Side-chain swaps in a minibinder against acyl-CoA thioesterase

The target is an acyl-CoA thioesterase from Alphaproteobacteria.

Target sequence: MSEYYEQPLPIRTYDIDFAGIVSNIVFIRWLEDLRLGLLDEAYPLIRALAEDIAPILLSTRISYRRPVTIADPLVGRMRVAGLTRVRWRLAAEFSVNGAVHAEAEQEGLFMRLSTRRPIAIPEPIRRWHSG

Starting binder sequence: SDPFLVLPFGTYEIIPGDVVFKIDVRGNDMARVYIYFRGKLVKEKVVPVEELDRVIYEESEELLR

Here is the predicted structure of the unmutated complex.
């Protein structure tokens, strides 16, 4: 069972739409923040790039259950939910005071920059997922 | 960096409540948007990526009234 990476997500005035609610697209940026934080623990982006490897995002699915406002203490968490040889699937939750306000799933791969071809999931990611 | 949120290339399924937006972000700063309500495709449009946030808000408000 993979562990969650978790961090508070500060809400800024430019994240709020006309209704005083965090706009839906802002959560996509927060997914990137969570993914980068998770990578920093498992396979830091700087290290991956130095090894000619970059993570590539393919798809995002996100469902919104309850709105989030500027006053809410928002927390995001993300885990590796599954791996194949070449694909990784990430699961994320956005919560306020323990209640899930939105949930998401992302799928991606890693690419060798010099060849522009997908590679097998790097070993540091596989180790982090399996423990 | 840019204060406007811009979605990277890829596919998105964005689900505010009971409305489903299936979005394909294209290489010319345009996105194809398929809007489903109660499982039915009710609208299809091509919009600039910078307008996606507004389109999602307005279309979902209209359908959820």
């Amino acid at each position: 069972m993979s562990e969650y990476y978790e961090q508070p997500l500060p809400i800024r005035t430019y994240d709020i739409d006309f209704a005083g609610i965090v706009s839906n697209i802002v959560f996509i940026r927060w997914l990137e923040d969570l993914r980068l934080g998770l990578l920093d623990e498992a396979y830091p982006l700087i290290r991956a790039l130095a090894e000619d490897i970059a993570p590539i995002l393919l798809s995002t699915r996100i469902s919104y259950r309850r709105p989030v406002t500027i006053a809410d203490p928002l927390v995001g968490r993300m885990r590796v939910a599954g791996l194949t040889r070449v694909r990784w699937r990430l699961a994320a939750e956005f919560s306020v005071n323990g209640a899930v306000h939105a949930e998401a799933e992302q799928e991606g791969l890693f690419m060798r920059l010099s060849t522009r071809r997908p590679i097998a999931i790097p070993e540091p990611i596989r180790r982090w997922h399996s423990g | 960096s840019d204060p406007f949120l811009v979605l990277p290339f890829g596919t998105y399924e964005i689900i505010p409540g009971d409305v489903v937006f299936k979005i394909d972000v294209r290489g010319n700063d345009m996105a194809r948007v398929y809007i489903y309500f109660r499982g039915k495709l009710v609208k299809e449009k091509v919009v600039p990526v910078e307008e996606l946030d507004r389109v999602i808000y307005e279309e979902s408000e209209e359908l959820l009234r």

All structures and binding effects here are computed predictions that only experiments could confirm.

Mutant 1. How does D53Q, in the binder's helix, compare with the starting design? Result: It is predicted to be neutral and is not kept. Asp53 hydrogen-bonds to target Ser23, whereas Gln53 bonds to target Asn24 and the backbone of Ile25. The two arrangements may be worth about the same.

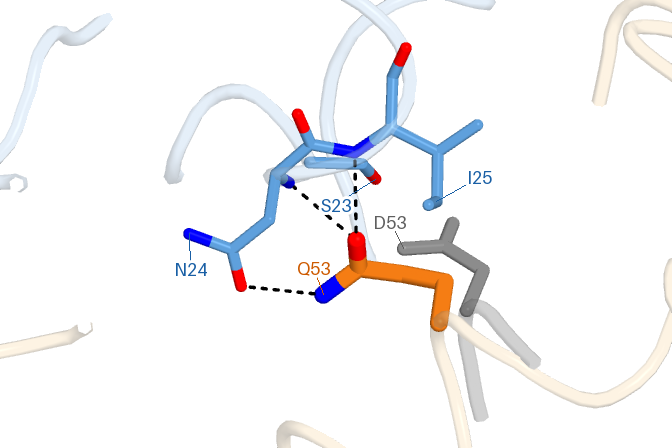
D53Q beside target Ser23, Asn24 and Ile25, with the old side chain gray, the new one orange and target residues blue. In every panel, a dashed line is a polar contact in that particular model; some don't hold up in repeat predictions, and the text doesn't count them.

Mutant 2. What does L7F+G10P+E13Q+G17F do in and around the binder's first strand? Result: It ranks far lower, with no reliable bound arrangement. In the running best, Leu7 touches target Ile25 and Ile28, Glu13 forms a salt bridge with target Arg61, and Gly17 bonds to the backbone of target Tyr64. Replacing glycines may strain the strand, but no swap can be blamed individually.

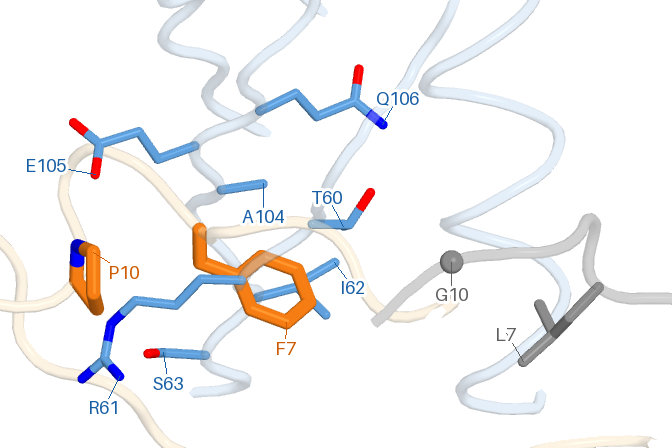
L7F and G10P laid onto the earlier design's pose, with target Thr60 to Ser63 and Ala104 to Gln106.

Mutant 3. How does the first strand take I14W+I15T? Result: The pair is computed to be highly unfavorable, leaving the binder's placement uncertain. Ile14 normally rests against target Ile62 and Tyr64, and Ile15 against target Arg61 and Ser63. Tryptophan may be too bulky, while threonine offers less nonpolar surface.

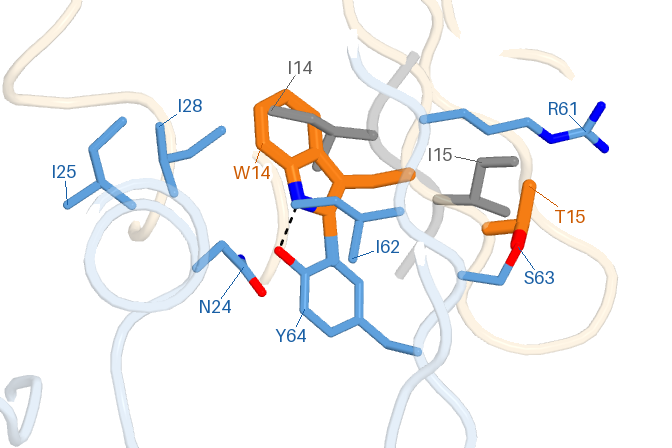
I14W and I15T with target Asn24, Ile25, Ile28 and Arg61 to Tyr64.

Mutant 4. What follows from E13D+I14V+P16E+D53E, spanning strand and helix? Result: The mutant is much less likely to bind, by the model, and no dependable complex emerges. Shorter side chains at binder positions 13 and 14 might fall short of target Arg61 and Ile62, respectively, though the other swaps could also contribute.

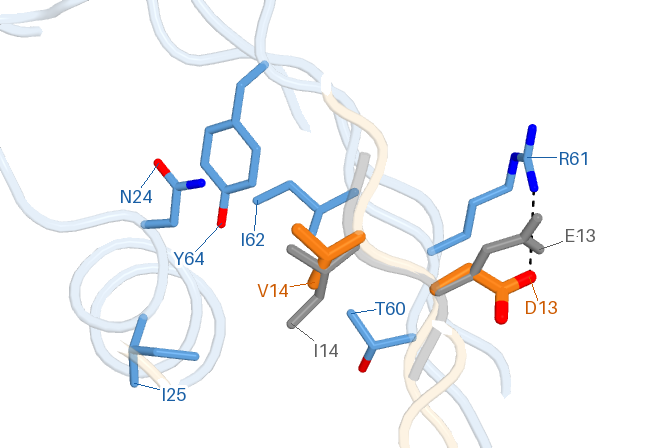
E13D and I14V with target Asn24, Ile25, Thr60 to Ile62 and Tyr64.

Mutant 5. Where does P16I, at the end of the first strand, rank? Result: It ranks higher and becomes the running best. Pro16 only grazes target Asn24 and Tyr64, whereas Ile16 packs against Tyr64. This hydrophobic contact seems to outweigh the loss of binder Gly17's backbone hydrogen bond to the same tyrosine.

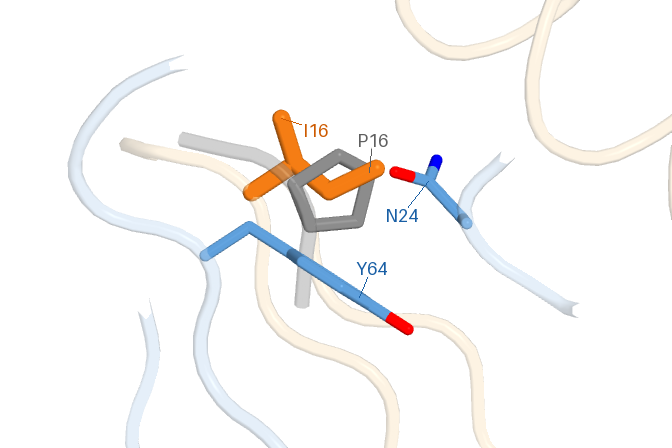
P16I beside target Asn24 and Tyr64.

Mutant 6. What is the effect of L5A+I56T, in the binder's opening loop and helix? Result: It is predicted to be harmful. Leu5 covers target Ile25, Val26 and Arg29, but Ala5 hardly reaches even Arg29. New hydrogen bonds from binder Thr56 and Asp53 to target Asn24 apparently fail to repay the lost packing.

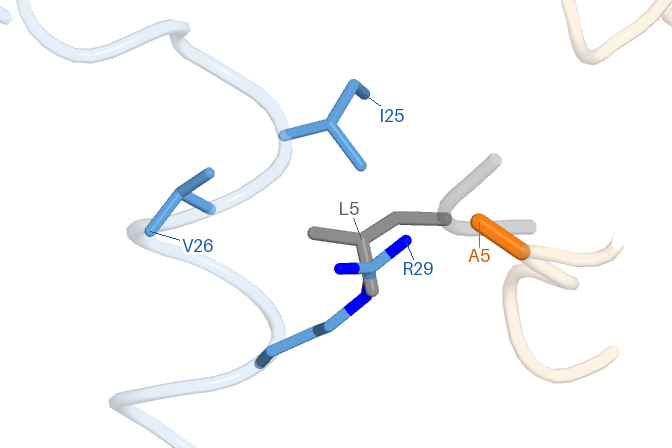
L5A with target Ile25, Val26 and Arg29.

Mutant 7. How does F9L+Y12E+E13K+I56E fare across loop, strand and helix? Result: It is predicted to be strongly deleterious, and the binder cannot be placed with confidence. Tyr12 and Ile56, which lay against target Thr60 and Asn24 respectively, become charged. Lys13 may also repel target Arg61, which Glu13 attracted.

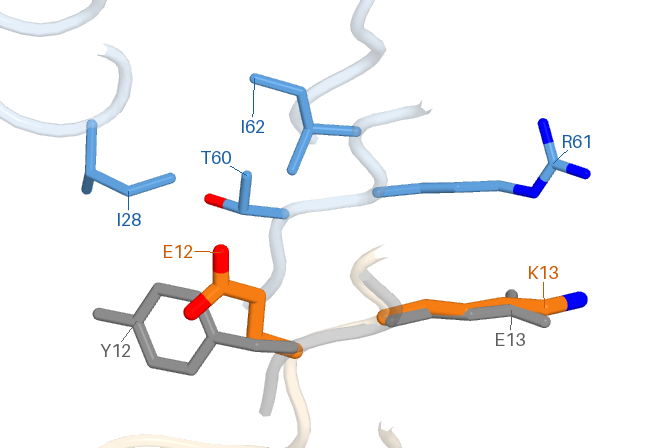
Y12E and E13K laid onto the earlier design's pose, with target Ile28 and Thr60 to Ile62.

Mutant 8. What about L5M+G10K+E13N+D53L, in the same three regions? Result: It ranks much lower, without a trustworthy pose. Asn13 lacks the charge to pair with target Arg61, and the Leu53 side chain cannot replace the aspartate's hydrogen bonds to target Ser23 and Ile25. Either loss could matter, but neither is isolated here.

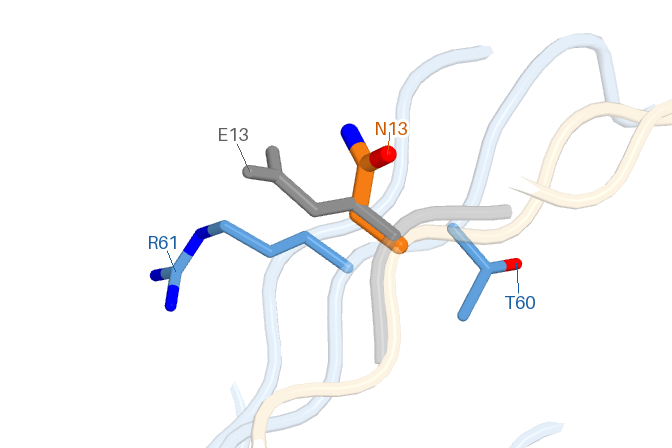
E13N beside target Thr60 and Arg61.

Mutant 9. What does the single strand swap I14Y do? Result: By the model, the mutant is far less likely to bind. Ile14 packs against target Ile62 and Tyr64, while the mutant has no well-defined pose. One possible reason is that this largely nonpolar site accommodates tyrosine's hydroxyl poorly.

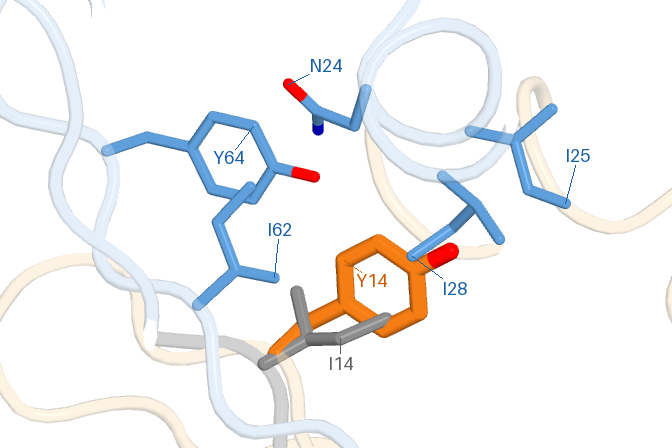
I14Y among target Asn24, Ile25, Ile28, Ile62 and Tyr64.

Mutant 10. How does I16R+I56F, in strand and helix, compare? Result: It is computed to be very unfavorable. Arg16 only brushes target Tyr64, where Ile16 packed, and binder Leu5 loses target Val26. Phe56 touches target Ile25 as well as Asn24, which is apparently too little to compensate.

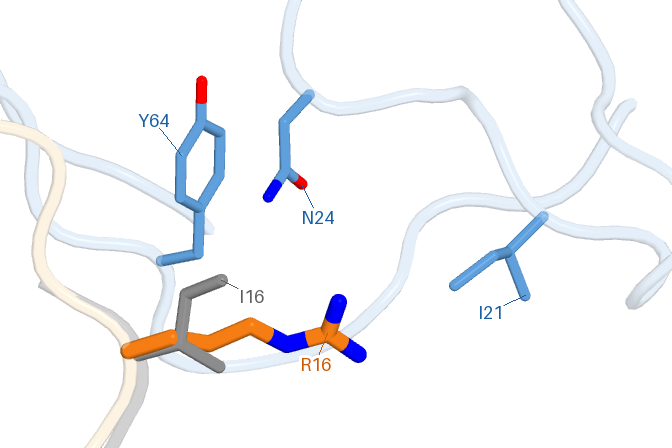
I16R with target Ile21, Asn24 and Tyr64.

Mutant 11. What happens with the strand swap E13Q alone? Result: It is predicted to be deleterious. Gln13 keeps the backbone hydrogen bonds to target Thr60 and Ile62 and still lies against Arg61, but the salt bridge is gone. The charge therefore seems useful in this design.

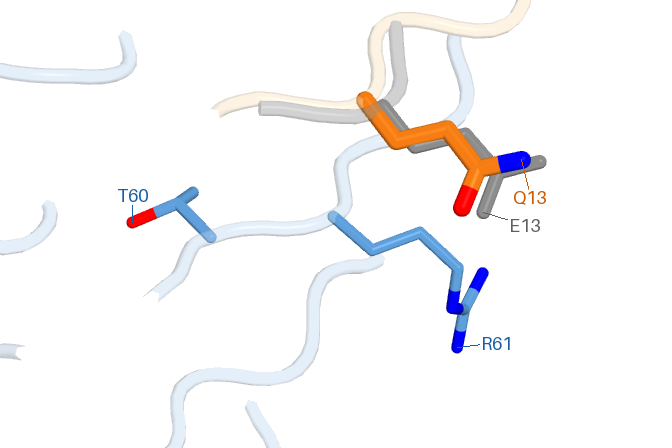
E13Q beside target Thr60 and Arg61.

Mutant 12. What comes of I14F+Y57R, in strand and helix? Result: The pair is predicted to be beneficial and joins P16I in the running best. Phe14 retains target Ile62 and Tyr64 and also reaches Asn24, Ile25 and Ile28. Binder Ser1 and Asp2 gain backbone bonds to target Ile16 and Tyr14, respectively. Position 57 scarcely meets target Asp17 before or after, so the nonpolar ring is the likelier contributor, although it is not tested alone.

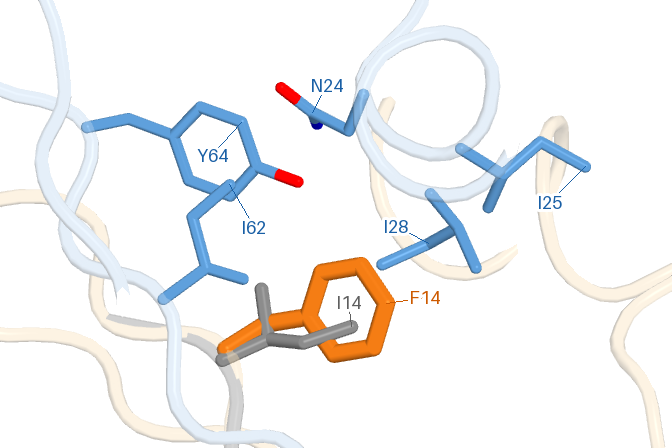
I14F among target Asn24, Ile25, Ile28, Ile62 and Tyr64.

Mutant 13. How does D2G+L5I+F9L+E13Q, in the opening loop and first strand, perform? Result: It is predicted to be harmless, but is not carried forward. The backbone bonds from binder positions 1 and 2 disappear, while Ile5, Pro3 and Pro8 pick up target Arg29, Val26 and Leu57, respectively. Glu13 already lacks its salt bridge in the running best, which may explain why glutamine is tolerated here.

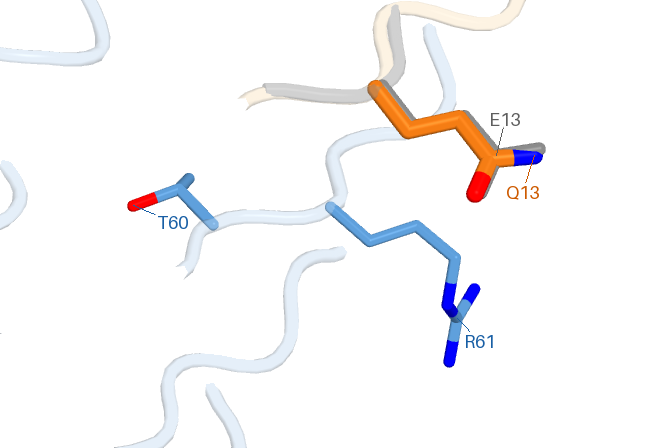
E13Q with target Thr60 and Arg61.

Mutant 14. Where does L5V+F9P+D53Q+E61A, in loop and helix, stand? Result: It is computed to be favorable and becomes the running best. Val5 adds target Arg29 to Ile25 and Val26. Gln53 trades a hydrogen bond to target Ser23 for bonds to Asn24 and the Ile25 backbone. Pro9 only skims target Leu57, and Ala61 makes no lasting contact. Binder Ser1 and Asp2 lose their backbone bonds, and Leu7 loses target Ile28. Since D53Q alone was neutral earlier, the source of the gain is unclear.

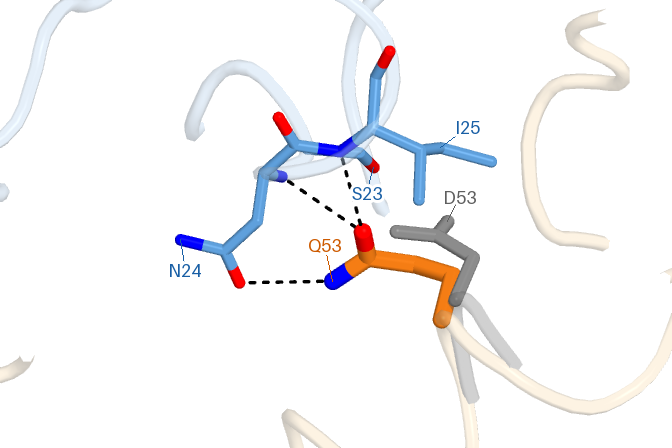
D53Q with target Ser23, Asn24 and Ile25.

Mutant 15. What does Y12A+I16K do to the first strand? Result: It is predicted to be very harmful. Ala12 gives up the tyrosine's packing against target Ile28 and Thr60, probably leaving a gap. Lys16 still touches target Tyr64 and bonds to Asn24, but binder Gln53 loses a bond to that asparagine. Binder Asp2 pairs with target Arg29 while approaching the like-charged Asp15.

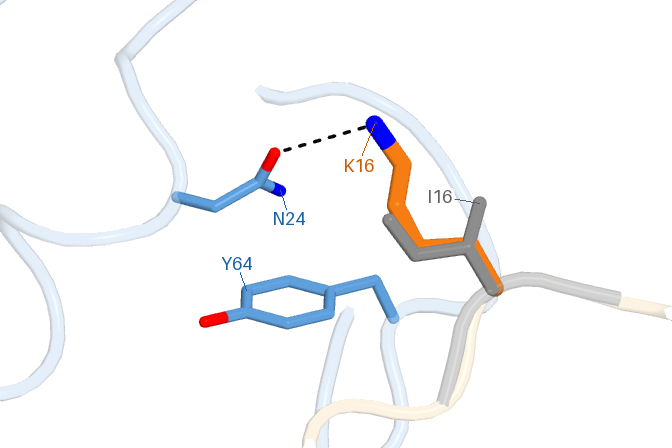
I16K beside target Asn24 and Tyr64.

Mutant 16. How does the loop swap P8S rank? Result: It ranks about level, so the running best stands. Pro8 has no stable target contact and Ser8 merely grazes target Leu57, suggesting a peripheral position. Binder Leu7 regains target Ile28 without evident benefit.

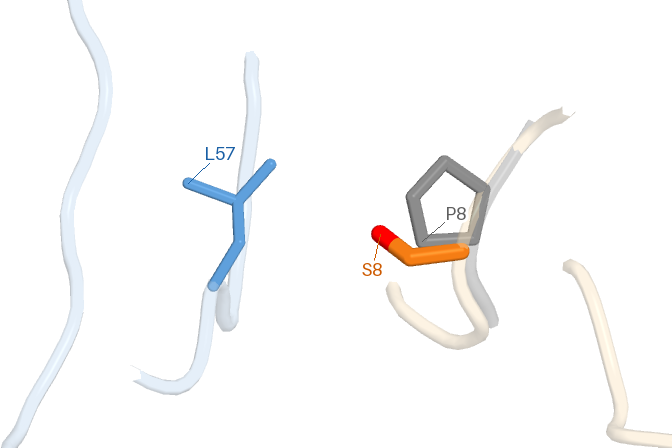
P8S beside target Leu57.

Mutant 17. What is the effect of P3A+F4Y, near the binder's amino terminus? Result: The pair is predicted to be neutral and is not kept. Pro3 lies against target Asp15, Ser23 and Val26, whereas Ala3 only brushes target Tyr14, so that packing appears dispensable. Neither ring at binder position 4 engages the target steadily.

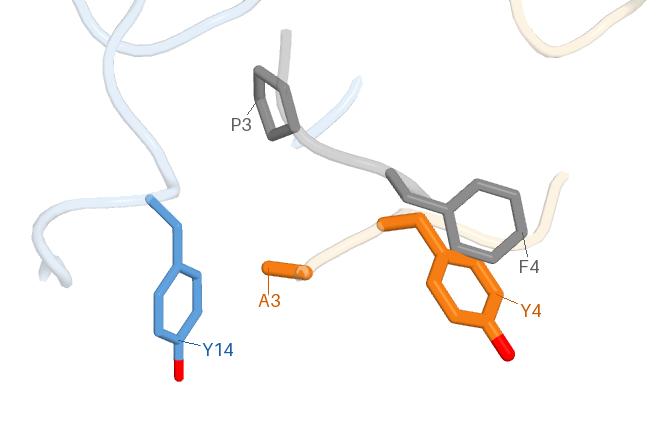
P3A and F4Y near target Tyr14, with the old binder laid onto the new pose.

Mutant 18. How does L7Q+T11N+Y12N+F14Q, in loop and strand, fare? Result: It ranks far lower and yields no convincing complex. Polar amides replace Tyr12 and Phe14, whose rings covered the target surface around Ile28, Thr60 and Ile62. Lost hydrophobic packing is a plausible cause, though the other swaps may contribute.

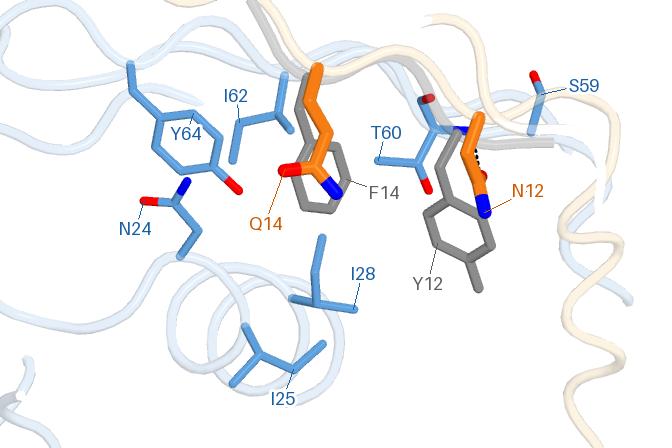
F14Q and Y12N with target residues including Ile25, Ile28, Thr60, Ile62 and Tyr64.

Mutant 19. What does P3A+P48R, in the opening loop and fourth strand, change? Result: It is predicted to be harmless, and the running best is unchanged. Ala3 gives up the proline's contacts with target Asp15, Ser23 and Val26, again suggesting that they matter little. Binder position 48 has no sustained contact in either form.

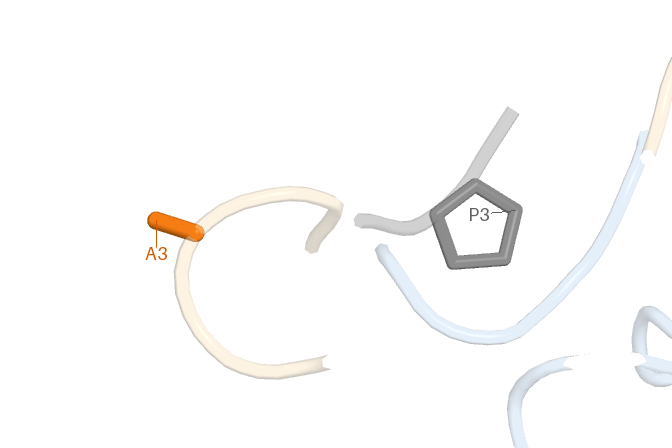
P3A with the old binder laid onto the new pose and no target residue close enough to draw.

The best design overall is mutant 14, which carries L5V+F9P+I14F+P16I+D53Q+Y57R+E61A. It ranks far higher than the start, and its interface is predicted with confidence.

Final binder sequence: SDPFVVLPPGTYEFIIGDVVFKIDVRGNDMARVYIYFRGKLVKEKVVPVEELQRVIREESAELLR

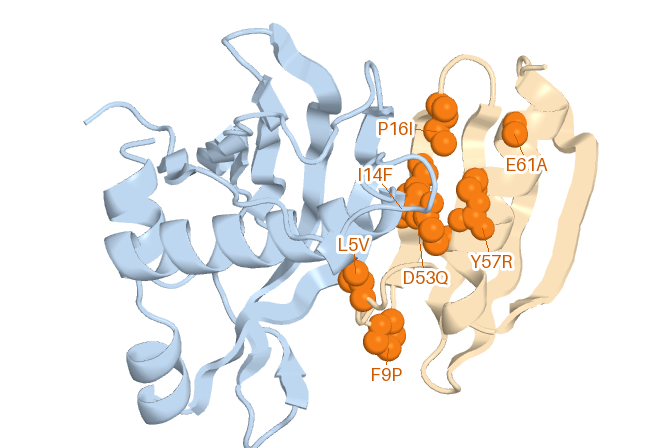
The whole final complex, with the target pale blue, the binder pale orange and side chains that differ from the start as orange spheres.

The predictions favor a binder strand whose residues 11, 13 and 15 form backbone hydrogen bonds along target Leu58 to Tyr64. Its preferred side chains are mostly aromatic or aliphatic: Tyr12 over target Ile28 and Thr60, Phe14 bridging the target's helix and strand, Ile15 against target Arg61 and Ser63, and Ile16 on target Tyr64. Glutamate is the safer choice at position 13, beside target Arg61, though its advantage depends on context.

Around target Ser23 to Arg29, the predictions favor a branched nonpolar residue at binder position 5 and a hydrogen-bonding glutamine or aspartate at 53, with Ile56 retained. Binder positions 3, 4, 8 and 48 appear tolerant. The clearest thing to avoid is tyrosine at binder position 14. On the weaker evidence of combined swaps, the predictions also disfavor tryptophan or glutamine there, small or charged residues at 12, charge at 16 and alanine at 5.